# Designing a minibinder against a Halomonas DUF3168 protein

A tyrosine projects from a helix of the target, a DUF3168 domain-containing protein from Halomonas, with aromatic and acidic residues on the strands nearby. The starting minibinder lays its third helix across this surface. All structures and outcomes here are computed predictions, with no laboratory measurement behind them.

Target: MITDFYYICSQSSELQALLNDSNNDIKIFPILAPQGTGYPYIKYQTISVTTYSLLAHDDVADQVRVQVDIFAKKYSDTTSIAKEIRKTFKDLAKVEFRFEDFDNTALVYRYSLEIQFIQDVDFT

Starting binder: SSIEEALRRAEKLLEEAKDEKFREKLKEIIEALKNPDEDIDDRIGDALKASSQVDDEEIKRKFRELAQAIMEAQ

Backbone model:
């Protein structure tokens, strides 16, 4: 599930253009970015996984909620990246705005999204 | 909401602000909002940054309201 967010984003040439480092590695990190990571970058983490049964069927489905934080020196860079994330996940997940602020210690903007995946566990 | 509403809110905040450093930041935001050649998104950022740098909770909220007003003016 966590690898699905990273993998999906890593396949986007538009997100690569916004987030790649000088080695062409996309700056998207689970939980915590390495010290010294340059801006902009994304960190993400799973907030919750909720399993429920569909009463009319024997199917079981998972709802996975992922917090996605975008960090950038310019606010407009956070909104450009957020728009690209919304495009990338348009048919795959719900993308909801969480909050935005300025981190006065790190001197960067943060733009926070929640992405909600629904994954069927058993079709048969 | 429009740019005029965002300017009105910014000018009201300037009347209420006591700290000269924060007053200078408000004046910068006001001048930038009047300049059609600048990226309006970064004016949202300026308001959010200003909010983070103020200890007074009422003024912090007003800067966040200004950020929202600029967002809606787009």
């Amino acid at each position: 599930m966590i690898t699905d967010f990273y993998y999906i984003c890593s396949q986007s040439s538009e997100l690569q253009a916004l987030l790649n480092d000088s080695n062409n590695d996309i700056k998207i990190f689970p939980i915590l970015a390495p010290q010294g990571t340059g801006y902009p970058y994304i960190k993400y983490q799973t907030i919750s996984v909720t399993t429920y049964s569909l009463l009319a069927h024997d199917d079981v489905a998972d709802q996975v909620r992922v917090q996605v934080d975008i960090f950038a020196k310019k606010y407009s860079d956070t909104t450009s990246i957020a728009k690209e994330i919304r495009k990338t996940f348009k048919d795959l997940a719900k993308v909801e705005f969480r909050f935005e602020d300025f981190d006065n210690t790190a001197l960067v903007y943060r733009y926070s999204l929640e992405i909600q995946f629904i994954q069927d566990v058993d079709f048969t | 909401s429009s740019i005029e509403e965002a300017l009105r809110r910014a000018e009201k905040l300037l009347e209420e602000a006591k700290d000269e450093k924060f007053r200078e930041k408000l004046k910068e935001i006001i001048e930038a909002l009047k300049n059609p050649d600048e990226d309006i998104d970064d004016r949202i950022g300026d308001a959010l940054k200003a909010s983070s740098q103020v200890d007074d909770e009422e003024i912090k909220r007003k800067f966040r309201e200004l950020a929202q007003a600029i967002m809606e003016a787009q």

Each step modifies the template, meaning the best design so far, and is compared with it. Substitutions are always in the binder, which ends at position 74; higher numbers belong to the target.

## Step 1: D39T + I44K + Q53L

Loop residue D39 rests on target S76. In helix 3, I44 packs against Y75 and Q53 hydrogen-bonds to N104. Is the target held more firmly after these substitutions?

Result: No, less firmly, by prediction. T39 only grazes S76, and L53 trades its hydrogen bond for packing. K44 adds a hydrogen bond to Y75 and a salt bridge to E100, which apparently fail to offset the combined costs.

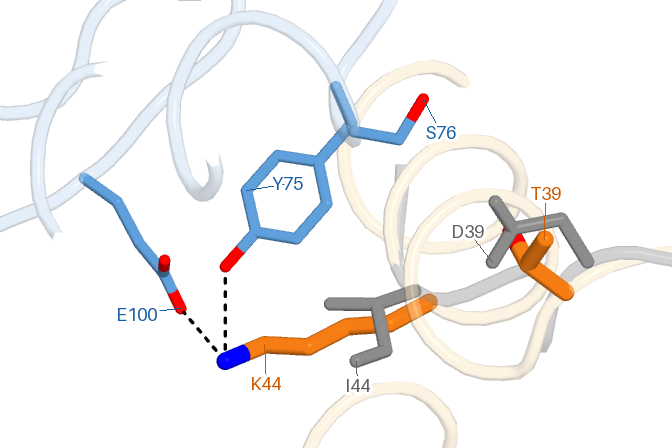
I44K and D39T near Y75, S76 and E100, with old side chains gray, new ones orange and target residues blue. Throughout, dashed lines are the polar contacts of just the one model drawn; the text goes by what most predictions agree on, which may be fewer bonds.

## Step 2: D39N + K49T + S52E

D39 touches S76, while K49 lies on F102 and Y109, and S52 on F102. Which way does affinity move?

Result: Sharply downward in the prediction, with no reliable placement of the binder. Threonine may cover the rings poorly, or glutamate may repel target D101.

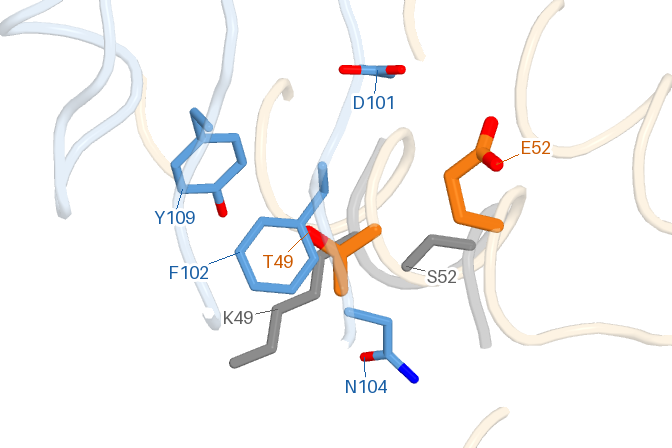
S52E and K49T overlaid on the template's pose, near D101, F102, N104 and Y109.

## Step 3: K49I

K49 lies against the rings of F102 and Y109. Does isoleucine strengthen the hold?

Result: No, predicted binding is much weaker, and the docking becomes uncertain. Isoleucine, like threonine, branches close to the backbone and may fit badly here despite being hydrophobic.

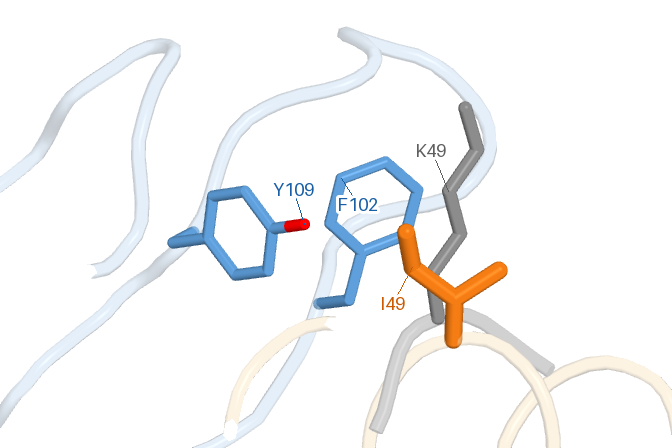
K49I beside F102 and Y109.

## Step 4: I44L + L48S + R64L

I44 and L48 share Y75, and L48 also reaches E100. R64, in helix 4, has no consistent target contact. Better binder, worse or equivalent?

Result: A far worse binder is predicted, without a dependable pose. Losing leucine's bulk at 48 is a plausible cause, though it is not isolated.

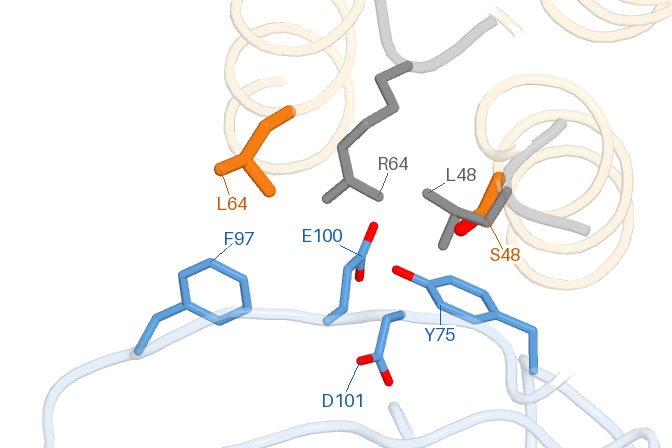
L48S and R64L with Y75, F97, E100 and D101.

## Step 5: K49P + A67S + M71F

K49 touches F102 and Y109. In helix 4, A67 makes no lasting contact and M71 just brushes E100. Gain, loss or wash?

Result: A predicted gain, and this becomes the template. P49 packs on F102, S67 hydrogen-bonds to Y75 and E100, and F71 settles against T79, A82, K83, R86 and Y111.

The binder shifts: L48 reaches Y109 and Q68 engages F97 and Y111, while D42 loses its hydrogen bonds to S76 and S52 leaves F102. Recruiting helix 4 probably helps, but the substitutions share the credit.

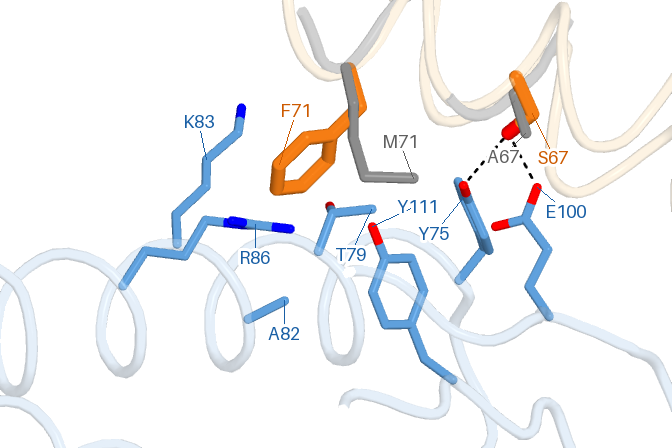
M71F and A67S, with the old binder overlaid on the new pose, near Y75, T79, R86, E100 and Y111.

## Step 6: I44E

I44 packs against Y75. Does the glutamate version deserve priority?

Result: No, predicted binding falls steeply and no convincing pose emerges. A charge likely suits this aromatic contact poorly, especially with acidic E100 nearby.

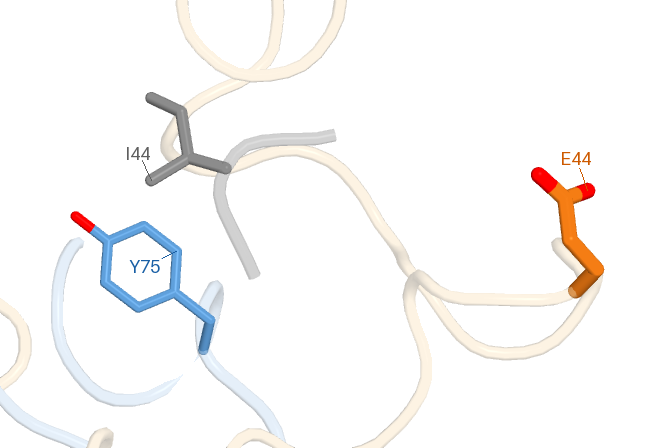
I44E overlaid on the template's pose beside Y75.

## Step 7: G45I + L48K + Q68T

G45's backbone hydrogen-bonds to Y109, L48 touches Y75, E100 and Y109, and Q68 contacts F97 and Y111. Does this variant grip more firmly?

Result: No, its predicted grip is far looser and its placement unclear. Isoleucine may crowd Y109, lysine may bury a charge, and threonine may fall short of Y111.

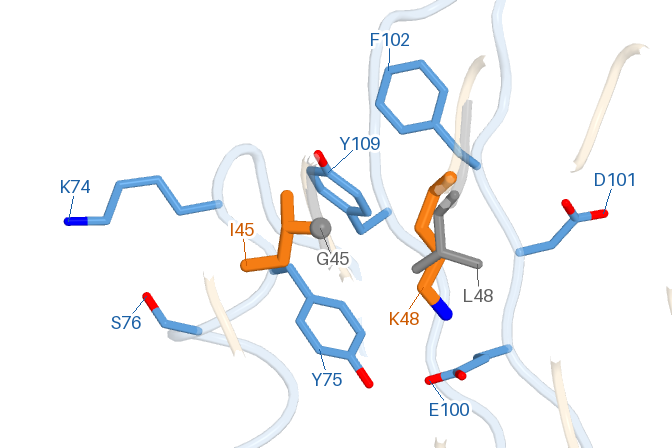
L48K and G45I overlaid on the template's pose, near Y75, E100, F102 and Y109.

## Step 8: Q68M

Q68 packs on F97 and hydrogen-bonds to Y111. In which direction does methionine shift affinity?

Result: Expected affinity drops a long way. M68 keeps F97 but loses the hydrogen bond; S67 also loses its bond to Y75, and F71 leaves A82. Glutamine's amide may help position helix 4.

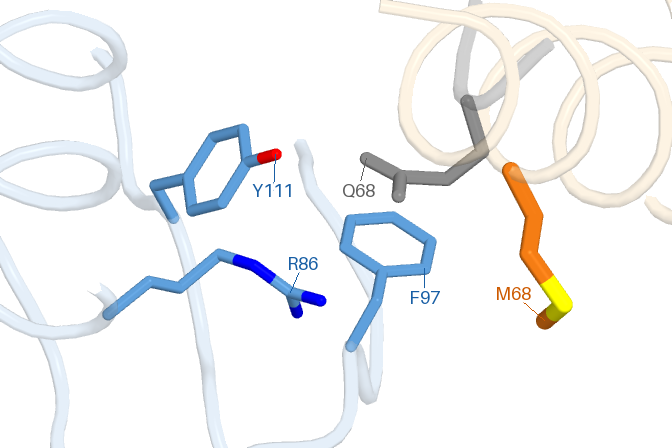
Q68M with R86, F97 and Y111.

## Step 9: S52K

S52 now hydrogen-bonds to N104. Does lysine strengthen binding?

Result: Yes, predicted binding strengthens, and K52 is carried forward. It forms a salt bridge with D101 and a hydrogen bond to F102's backbone, while L48 gains contact with D101. A long, positive side chain seems to suit this acidic strand.

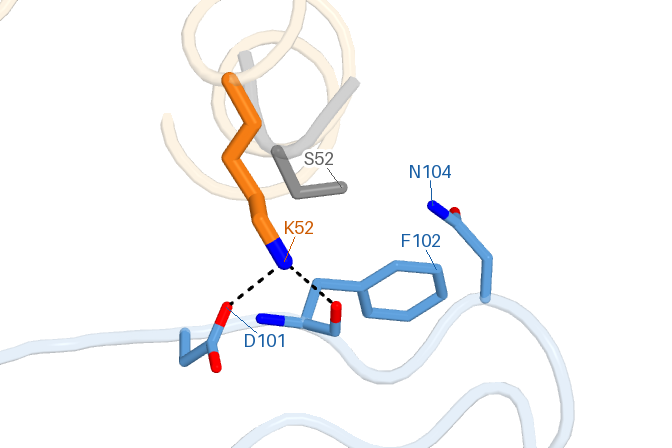
S52K with D101, F102 and N104.

## Step 10: D42T + K52F + Q74L

K52 engages D101 and F102's backbone. Binder residues D42 and Q74 only skim S76 and K83, respectively. Is the variant better, worse or equivalent?

Result: Much worse by prediction, with no trustworthy pose. Phenylalanine cannot make lysine's polar contacts, though the other substitutions may contribute.

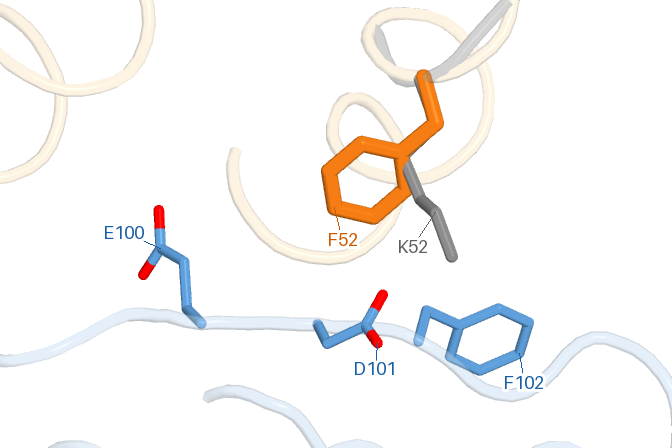
K52F overlaid on the template's pose, near E100, D101 and F102.

## Step 11: I44E

I44 still packs on Y75, now in a template carrying K52. Is glutamate a gain, a loss or a wash here?

Result: A large predicted loss. E44 packs on and hydrogen-bonds to Y75, but sits close to E100. The binder shifts, breaking the S67–Y75 and Q68–Y111 hydrogen bonds and F71's contact with T79. Repulsion plausibly outweighs the new bond.

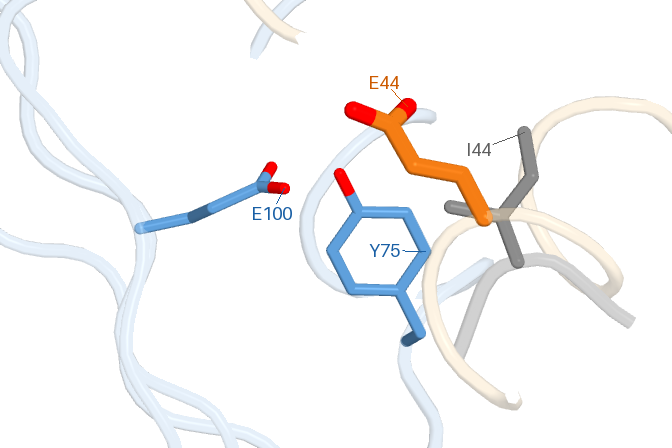
I44E beside Y75 and E100.

## Step 12: L48D

L48 rests on E100, D101, F102 and Y109. Should the aspartate variant be made first?

Result: No, computed binding falls sharply and the pose is unresolved. Aspartate likely sacrifices hydrophobic packing while confronting the target's acids.

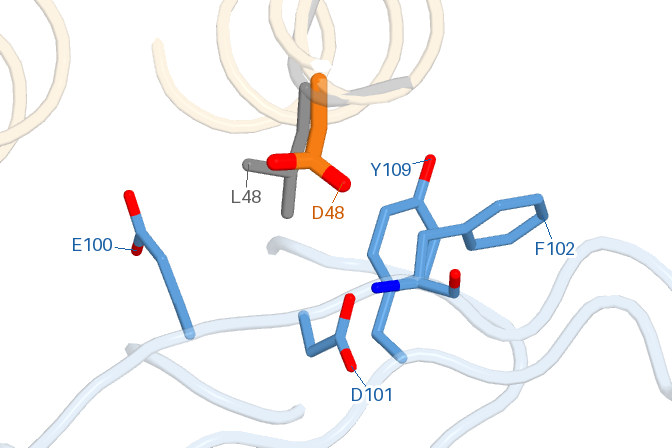
L48D overlaid on the template's pose, near E100, D101, F102 and Y109.

## Step 13: D39E

D39 no longer touches the target consistently. Does glutamate make the hold firmer?

Result: No, it is predicted to be about as firm, so D39 stays. E39 also lacks a steady contact, suggesting that the extra length matters little.

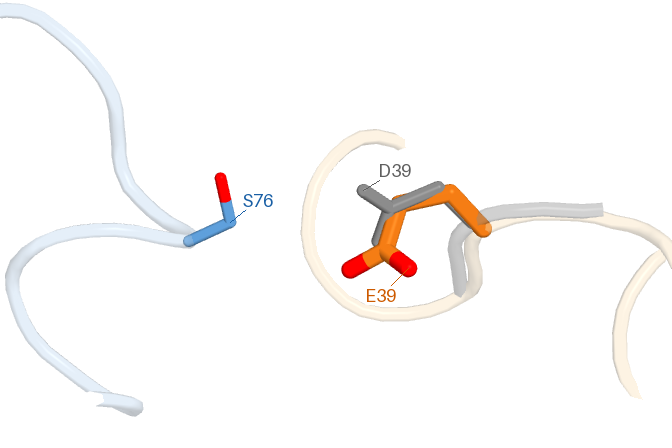
D39E with target S76.

## Step 14: I29L

I29, in helix 2, makes no regular contact with the target. Which way does leucine move affinity?

Result: Upward in the prediction, and L29 joins the template. It stays off the interface, while D42 regains a hydrogen bond to S76's backbone. Altered packing within the binder is possible, but the contacts leave the cause open.

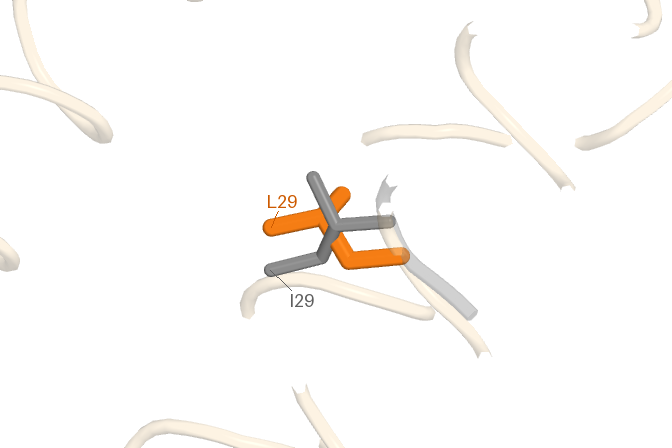
I29L, with no target residue close enough to draw.

## Step 15: K52R

In this template, K52 packs against D101. Does arginine tighten binding?

Result: No, predicted binding stays roughly level, and K52 remains. R52 forms a salt bridge with D101, suggesting that either long, basic side chain serves.

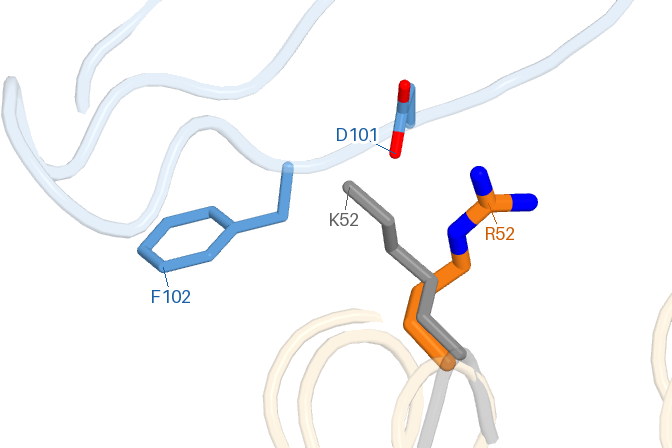
K52R with D101 and F102.

## Step 16: F71D

F71 contacts T79, A82, K83, R86 and Y111. Is the aspartate version better, worse or equivalent?

Result: Far worse, as modelled. D71 hydrogen-bonds to Y75 and Y111 but gives up the ring's packing and approaches E100. Helix 3 gains contacts with F102 and Y109, yet L48 leaves Y75 and D42 releases S76. Lost packing and repulsion probably dominate.

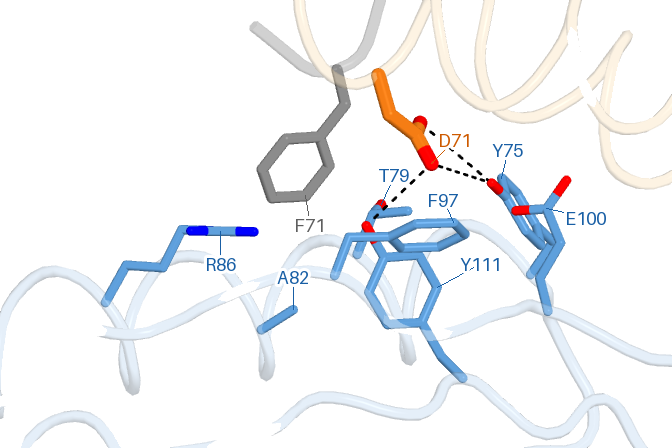
F71D with Y75, T79, A82, R86, E100 and Y111.

## Step 17: F71E

F71 spans the patch between the target's helix and Y111. Is glutamate a gain, a loss or a wash?

Result: A predicted loss. E71 also hydrogen-bonds to Y75 and Y111 and lies near E100. D42 gains packing on S76, but D41, L48 and S67 lose contacts with Y75. Unlike aspartate, glutamate retains packing on T79 and Y111, which may explain its milder penalty.

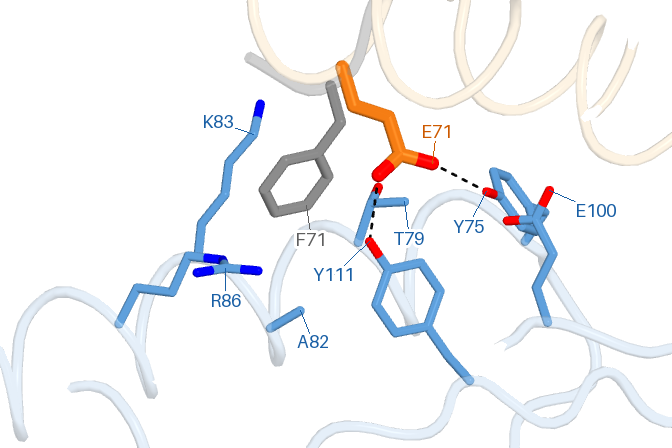
F71E with Y75, T79, K83, R86, E100 and Y111.

## The final design

The best design, from step 14, carries I29L + K49P + S52K + A67S + M71F. It is predicted to bind far better than the starting design, with a confidently modelled interface.

Final binder: SSIEEALRRAEKLLEEAKDEKFREKLKELIEALKNPDEDIDDRIGDALPASKQVDDEEIKRKFRELSQAIFEAQ

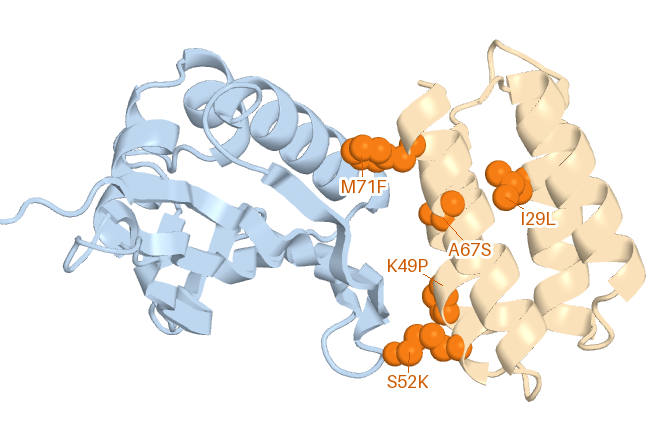
The final complex, with the target pale blue, the binder pale orange and side chains that differ from the start as orange spheres.

## What this target wants

The predictions favor an interface shared between helices 3 and 4. Hydrophobic I44 and L48 cover target Y75, G45 lets the backbone meet Y109, and D41 and D42 hydrogen-bond to T79 and S76. A long, basic residue at 52 suits D101.

In helix 4, they favor glutamine at 68 for Y111, and a large hydrophobic ring at 71. Serine at 67 and proline at 49 accompany that ring, though neither is tested alone. Leucine at 29 seems to help indirectly.

They disfavor acids at 44, 48 and 71, all near target E100, even when new hydrogen bonds form. Isoleucine at 49 and methionine at 68 also fare badly, so added hydrophobicity is no guarantee of better predicted binding.